Engineer: The target is a bacterial MacB-like periplasmic core domain-containing protein, possibly just one domain of it: MTFLPEEDQEFLDSNGIPHELLTEDDGNAKRRGVLFTGFALTGNLRMQQNGSLAVPETCDVLVLIPDGYATTKLDSFYTSLHLKRPDGSDPQNATVTQTLFGKAWQFWSRHLDANDWRVGVDGLRTYLSYVRGELRGA

The starting design is a 70-residue minibinder: MSLEELEKRLKRVAKYYRFIKWQYEMLKEDPGESEDAREAFERIKKRYEKAKKKYMKAYEAYMEEKRKSQ

Modelled complex:
Amino acid sequence: MTFLPEEDQEFLDSNGIPHELLTEDDGNAKRRGVLFTGFALTGNLRMQQNGSLAVPETCDVLVLIPDGYATTKLDSFYTSLHLKRPDGSDPQNATVTQTLFGKAWQFWSRHLDANDWRVGVDGLRTYLSYVRGELRGA
Amino acid sequence: MSLEELEKRLKRVAKYYRFIKWQYEMLKEDPGESEDAREAFERIKKRYEKAKKKYMKAYEAYMEEKRKSQ
């Protein structure tokens, strides 16, 4: 049983997008997320590898699904690699690592204005496009 | 290869082709100008072309066997 709105699940399935629905409960709160594997990168970012910086081709992307979605906006995303600018510095608002679903993630703190989230229009289709834009512009 | 096996292969290959096509189309609109960006785009373009060929071959194999089995 998916916890995603039908439109989101249909979008993911029709485009063959690999994904995993994740849940965890730490005793105080339940979290729901969608893991997207093999998200293509555009060559602008680096990762630390064996004492030097390498150019990763893909990474995994995690999106947390808040209570009240899709009325409640999607707000932040996470990457499976700690991505860096070519000079080795961290992208703006992406310096923090968080443990979610038993794994460490780079937290990309990207806050949409509440007025920019269009209920009935926006969903994972538009949010994944937003994630790509943020990764590309970093 | 049986018709059932060919159909399962076609479905798997078609799913991957749709995914790589979605990624390729998204990146094609603005691939970037740096050498690293050009290399990244060329890699995804090659993956797309390979996935497309694989899909076309799987489709042809399935349709050939389906015609024989009917």

Where do they meet?

Analyst: The binder has two helices joined by a loop. On helix 1, K15, R18, F19 and W22 lie against the target around S14 to P18, with W22 also reaching target F11 and L128. Binder Q23 hydrogen-bonds to the backbone of target A40, and binder M26, L27 and D30 face target R132 and R136. On helix 2, D36, A40 and R43 meet target T42, G43, R46 and E57. All structures and binding outcomes here are predicted, not measured. Each mutant is compared with the parent, the best design so far.

Engineer: Take G32D. In the binder's loop, G32 only grazes target R136. What does aspartate do?

Analyst: It is a predicted loss, and the mutant has no reliable placement on the target. The loop may need glycine's flexibility in this design, though the contacts cannot show that.

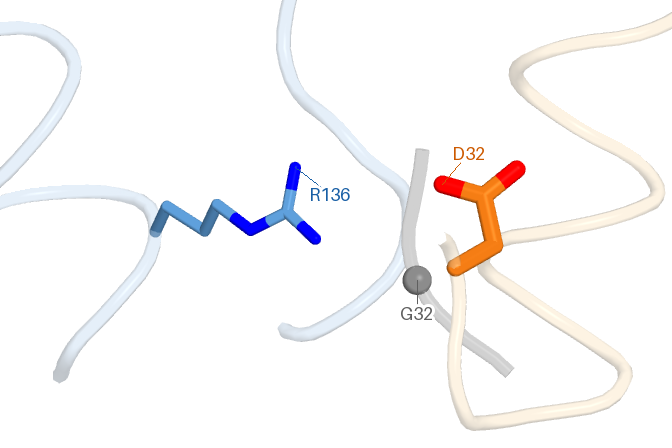
G32D near target R136, with the old side chain gray, the new one orange and target residues blue. Throughout, dashed lines are the polar contacts of just the one model drawn; the description keeps to bonds found in a majority of the models.

Engineer: What about M26L with L27A? Both helix 1 residues rest against target R132.

Analyst: The pair is expected to enhance affinity and becomes the parent. L26 touches target S129 as well as R132, while A27 just brushes target T42 and R132. Binder D30 gains a backbone hydrogen bond to R132, and binder D36 trades target G43 for N44. Less bulk may let the helix settle closer, but neither edit can be credited alone.

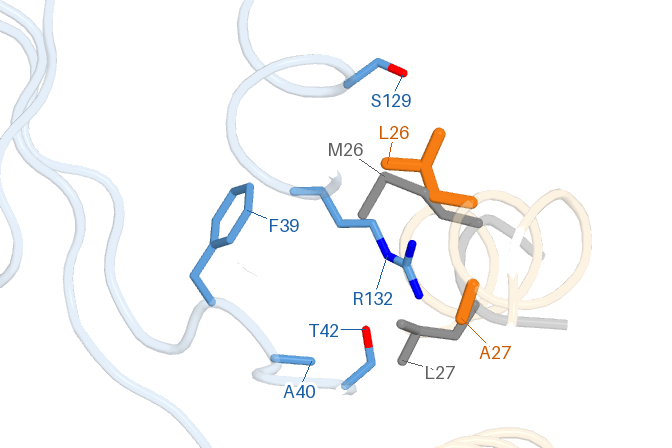
M26L and L27A with target F39, A40, T42, S129 and R132.

Engineer: On helix 2, D36 touches target N44 and forms a salt bridge with target R46, while binder A40 sits against target T42. How do D36R and A40F fare together?

Analyst: They bring a large predicted loss, with no dependable binding pose. Arginine would put a positive charge beside R46, and phenylalanine may crowd T42. Either could be responsible.

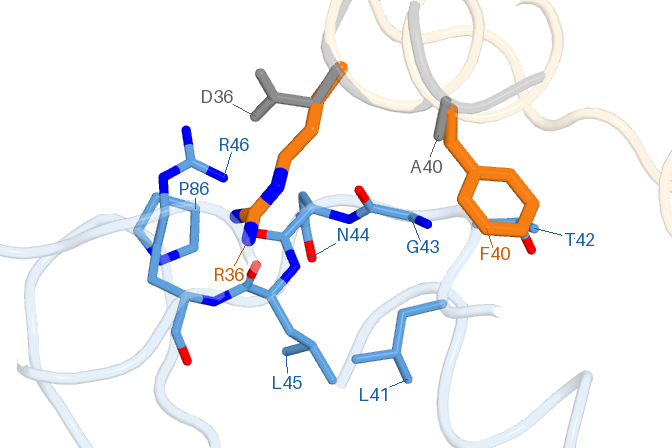
D36R and A40F laid onto the parent's pose, near target T42, N44 and R46.

Engineer: I44, also on helix 2, makes only glancing contact with target A40 and T42. And I44L?

Analyst: That gives a predicted gain and is carried forward. L44 rests properly against T42, although binder R43 loses its contact with target E57. Leucine branches farther from the backbone than isoleucine, which probably helps it reach T42 and also suits a helix.

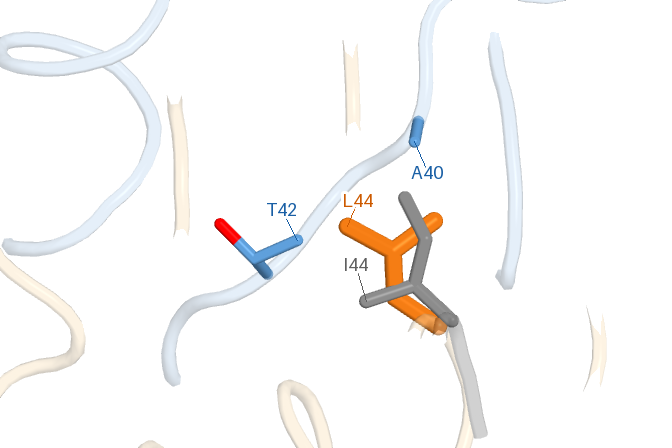
I44L beside target A40 and T42.

Engineer: Suppose L26M is combined with D36E. L26 contacts target S129 and R132, and D36 still meets target N44 and R46.

Analyst: This is expected to reduce affinity. Both new residues keep the same partners, salt bridge included, so the contacts don't explain it. Longer, more flexible side chains may cost more to hold in place, but the effect cannot be assigned to either one.

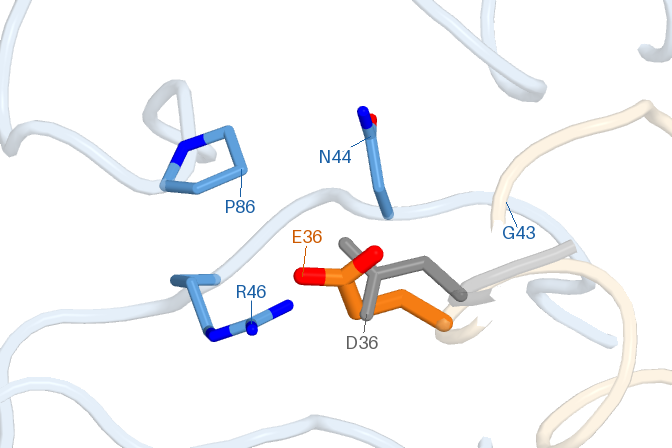
D36E with target G43, N44, R46 and P86.

Engineer: Consider A27F with R43M. Binder A27 skims target T42 and R132, and binder R43 now skims target V55 and E57.

Analyst: Predicted affinity falls sharply, and no trustworthy pose emerges. An aromatic ring may not fit between T42 and R132, and methionine removes a positive charge near E57. This mutant does not separate those explanations.

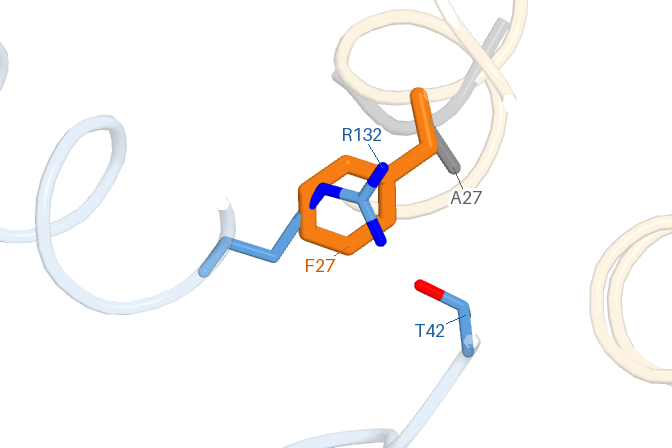
A27F laid onto the parent's pose, with target T42 and R132.

Engineer: What happens with D36Y alone, replacing the aspartate that meets target N44 and R46?

Analyst: The result is a large predicted loss. Y36 makes only faint contact with target G43 and R46, and the salt bridge is gone. A bulky, neutral ring is probably a poor substitute for a compact carboxylate facing arginine.

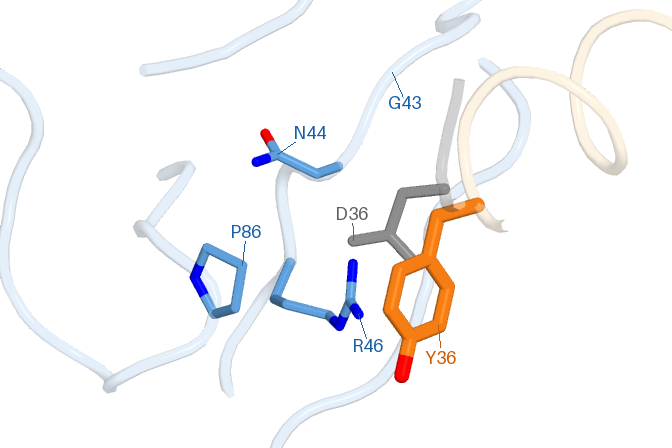
D36Y among target G43, N44, R46 and P86.

Engineer: L3 lies near the start of helix 1, with no lasting contact with the target. Does L3Y matter?

Analyst: Predicted affinity is essentially unchanged, so the parent stays. Y3 doesn't engage the target either, which likely explains the tolerance.

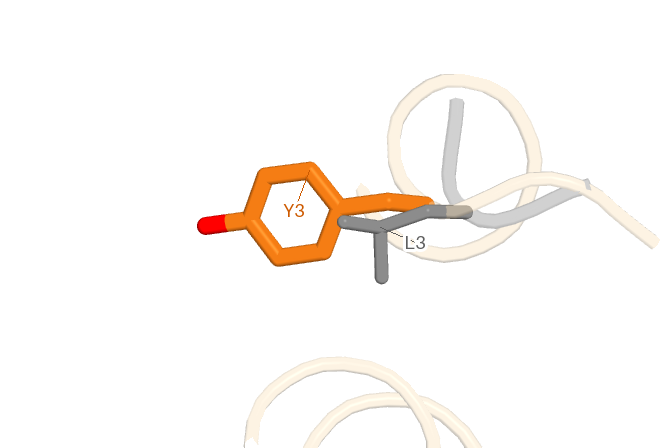
L3Y, with no target residue close enough to be drawn.

Engineer: Binder L44 leans on target T42. How does L44S compare?

Analyst: It is expected to reduce affinity greatly. S44 has no persistent contact with the target. Serine is short and polar, so it presumably cannot cover the methyl group of T42. Across isoleucine, leucine and serine, the better the contact with T42, the better the prediction.

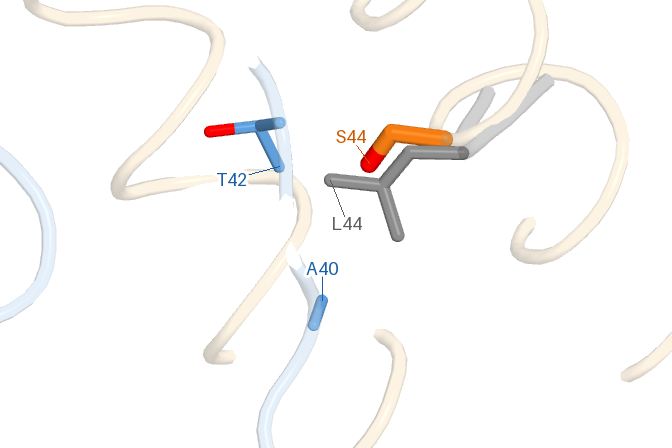
L44S near target A40 and T42.

Engineer: F19 on helix 1 lies against target I17, P18 and G38, and its backbone hydrogen-bonds to that of target N15. What does F19Y do?

Analyst: It causes a large predicted loss, leaving the binder without a convincing pose. The only addition is a hydroxyl, so I infer that this largely nonpolar patch lacks either room or a hydrogen-bonding partner for it.

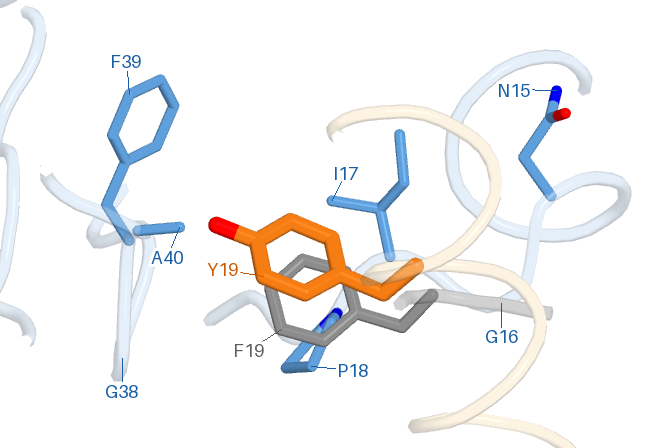
F19Y with target N15, I17, P18 and G38.

Engineer: G32D comes up again, now on the parent carrying M26L, L27A and I44L. The glycine still just grazes target R136.

Analyst: Here it is a predicted gain, and the mutant becomes the parent. D32 itself has no consistent target contact, but binder D30 gains a salt bridge with target R132, the backbone of binder P31 hydrogen-bonds to target R136, and binder R43 regains target E57. Binder L26 loses target S129, and D30 loses its backbone bond to R136. The loop probably rearranges around the arginines. Since the same edit is a predicted loss in the starting design, its effect apparently depends on the surrounding sequence.

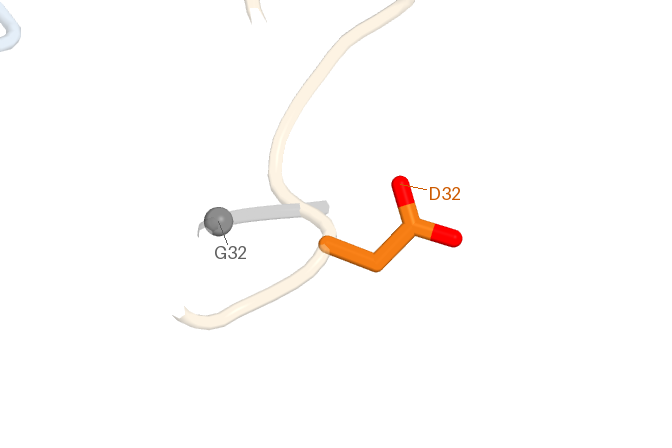
G32D, with no target residue near enough to be drawn.

Engineer: And D36Y on this parent? D36 still touches target N44 and pairs with target R46.

Analyst: Again the predicted loss is large. This time Y36 lies against both N44 and R46, but it cannot form the salt bridge. That suggests touching these residues is not enough without the negative charge.

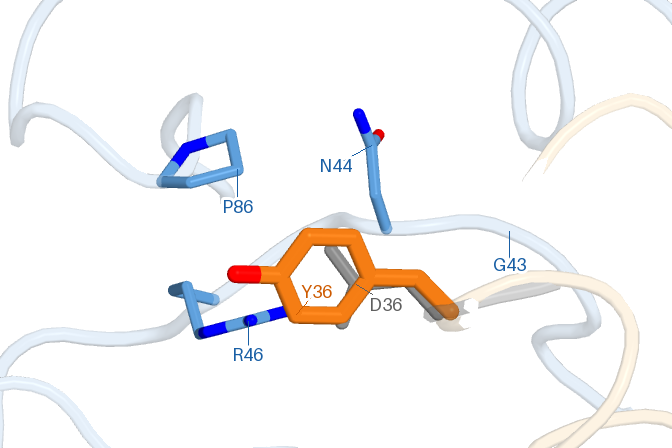
D36Y beside target G43, N44, R46 and P86.

Engineer: R18 on helix 1 hydrogen-bonds to the backbone of target S14 and touches target N15. What about R18A?

Analyst: That edit is expected to reduce affinity. A18 keeps the N15 contact but has no side-chain donor for S14, which is the likely cost. Binder D32 picks up a salt bridge with target R136, evidently without making up the difference.

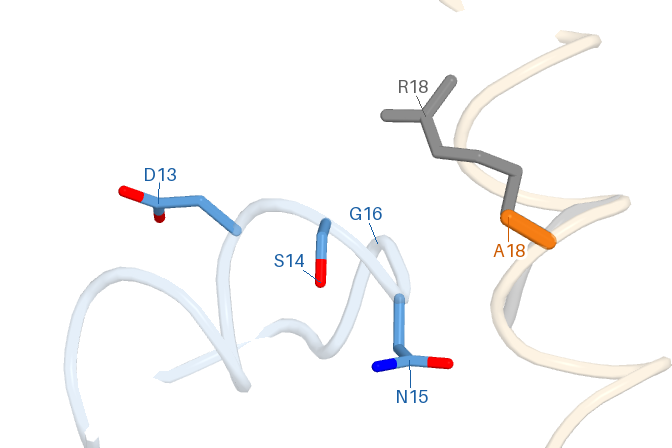
R18A with target D13, S14, N15 and G16.

Engineer: S69, at the end of helix 2, makes no regular contact with the target. How does S69H come out?

Analyst: The prediction hardly moves, and the edit is not kept. H69 also stays off the target, so its ring probably has nothing to contribute.

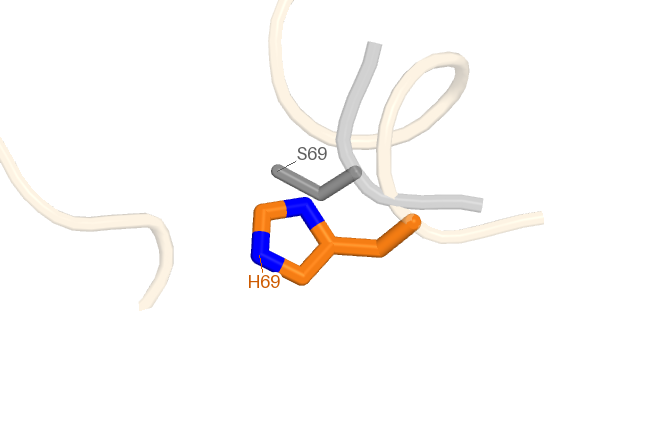
S69H, with no target residue close enough to appear.

Engineer: Now combine R18A and D36Y, changing the residues that bond to target S14 and R46.

Analyst: Together they give a large predicted loss, and the binder has no settled placement. Each is unfavorable alone on this parent. Removing polar anchors from both helices plausibly leaves too little to fix the orientation.

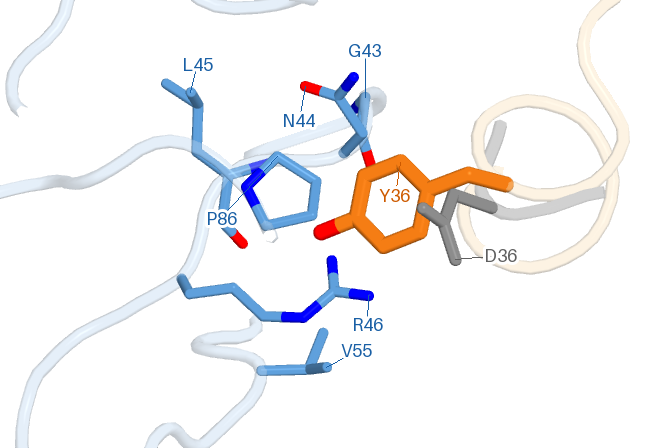
D36Y laid onto the parent's pose, near target G43, N44, R46 and V55.

Engineer: R9 on helix 1 has no stable partner on the target. What is the call for R9Y?

Analyst: No real change in affinity is predicted, and the parent stands. Y9 finds no partner either, so the charge here seems to matter little to the interface.

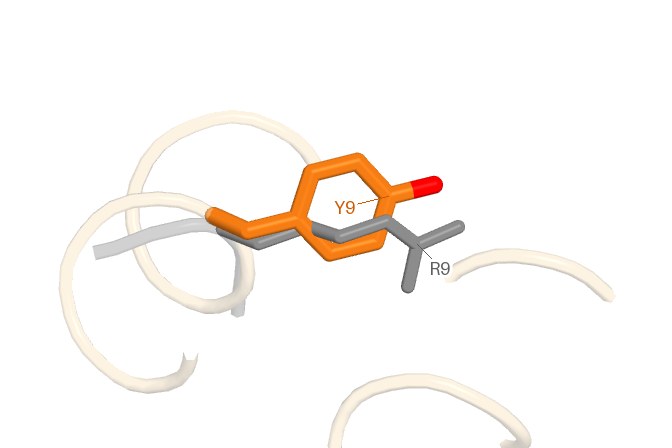
R9Y, with no target residue within drawing range.

Engineer: S34 is in the binder's loop and doesn't consistently touch the target. And S34A?

Analyst: It comes out as a predicted loss. A34 also stays clear of the target, so the contacts offer no explanation. Serines just before a helix often cap it with their hydroxyl, and losing such a cap might unsettle nearby D36, but that is conjecture.

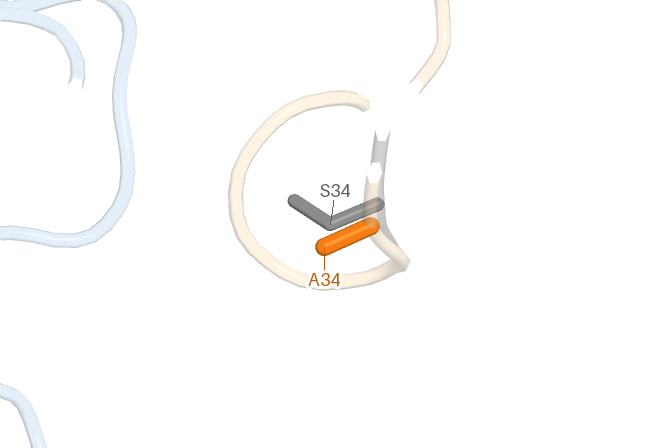
S34A, with no target residue near enough to show.

Engineer: What about E64K with S69H? Both sit toward the end of helix 2, without sustained target contact.

Analyst: Predicted affinity stays about level, so neither is adopted. K64 and H69 remain off the interface, which is probably why even a charge reversal is tolerated.

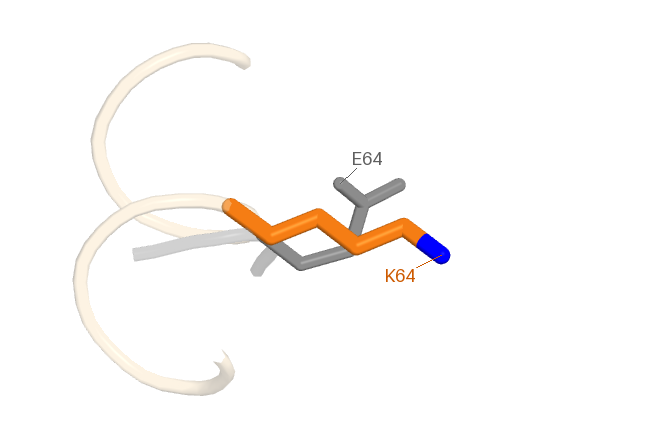
E64K, with no target residue close enough to be drawn.

Engineer: Take D36Y with A61V. D36 meets target N44 and R46, while A61 on helix 2 has no regular target contact.

Analyst: The combination is expected to reduce affinity substantially. Y36 touches N44 but loses R46, and V61 stays off the target. D36Y alone gives a large predicted loss on this parent, so it is probably sufficient here, and A61V offers no evident rescue.

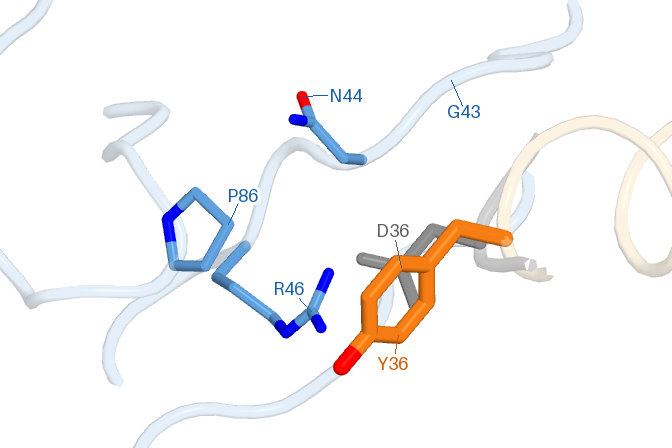
D36Y with target G43, N44, R46 and P86.

Engineer: Which design is best overall?

Analyst: The one carrying M26L, L27A, G32D and I44L. It has a large predicted gain over the start and a confidently modelled interface. Its sequence is: MSLEELEKRLKRVAKYYRFIKWQYELAKEDPDESEDAREAFERLKKRYEKAKKKYMKAYEAYMEEKRKSQ

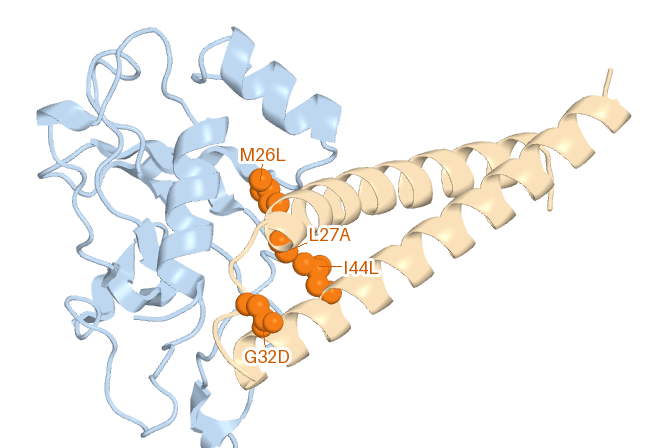
The whole final complex, with the target pale blue, the binder pale orange and side chains that differ from the start as orange spheres.

Engineer: So what does this target want from a binder?

Analyst: On helix 1, the predictions favor phenylalanine at 19 against target I17, P18 and G38, and arginine at 18 to bond with the backbone of target S14. Binder W22 covers target F11, I17 and L128, binder Q23 bonds to target A40, and binder K15 touches target G16, though none of these is varied. Near target R132, leucine at 26 and a small alanine at 27 are favored as a pair.

In the loop, binder D30 forms salt bridges with target R132 and R136. Aspartate at 32 appears to help indirectly, and only with the other retained edits in place, while serine at 34 is preferred to alanine. On helix 2, the predictions favor aspartate at 36 facing target R46 and a hydrophobic leucine at 44 against target T42.

They argue against tyrosine at 19 or 36, alanine at 18 and serine at 44. Bulky rings at 27 or 40, arginine or glutamate at 36 and methionine at 26 or 43 are also suspect, although those appear only in paired edits. The changes at binder positions 3, 9, 64 and 69, away from the interface, make little predicted difference.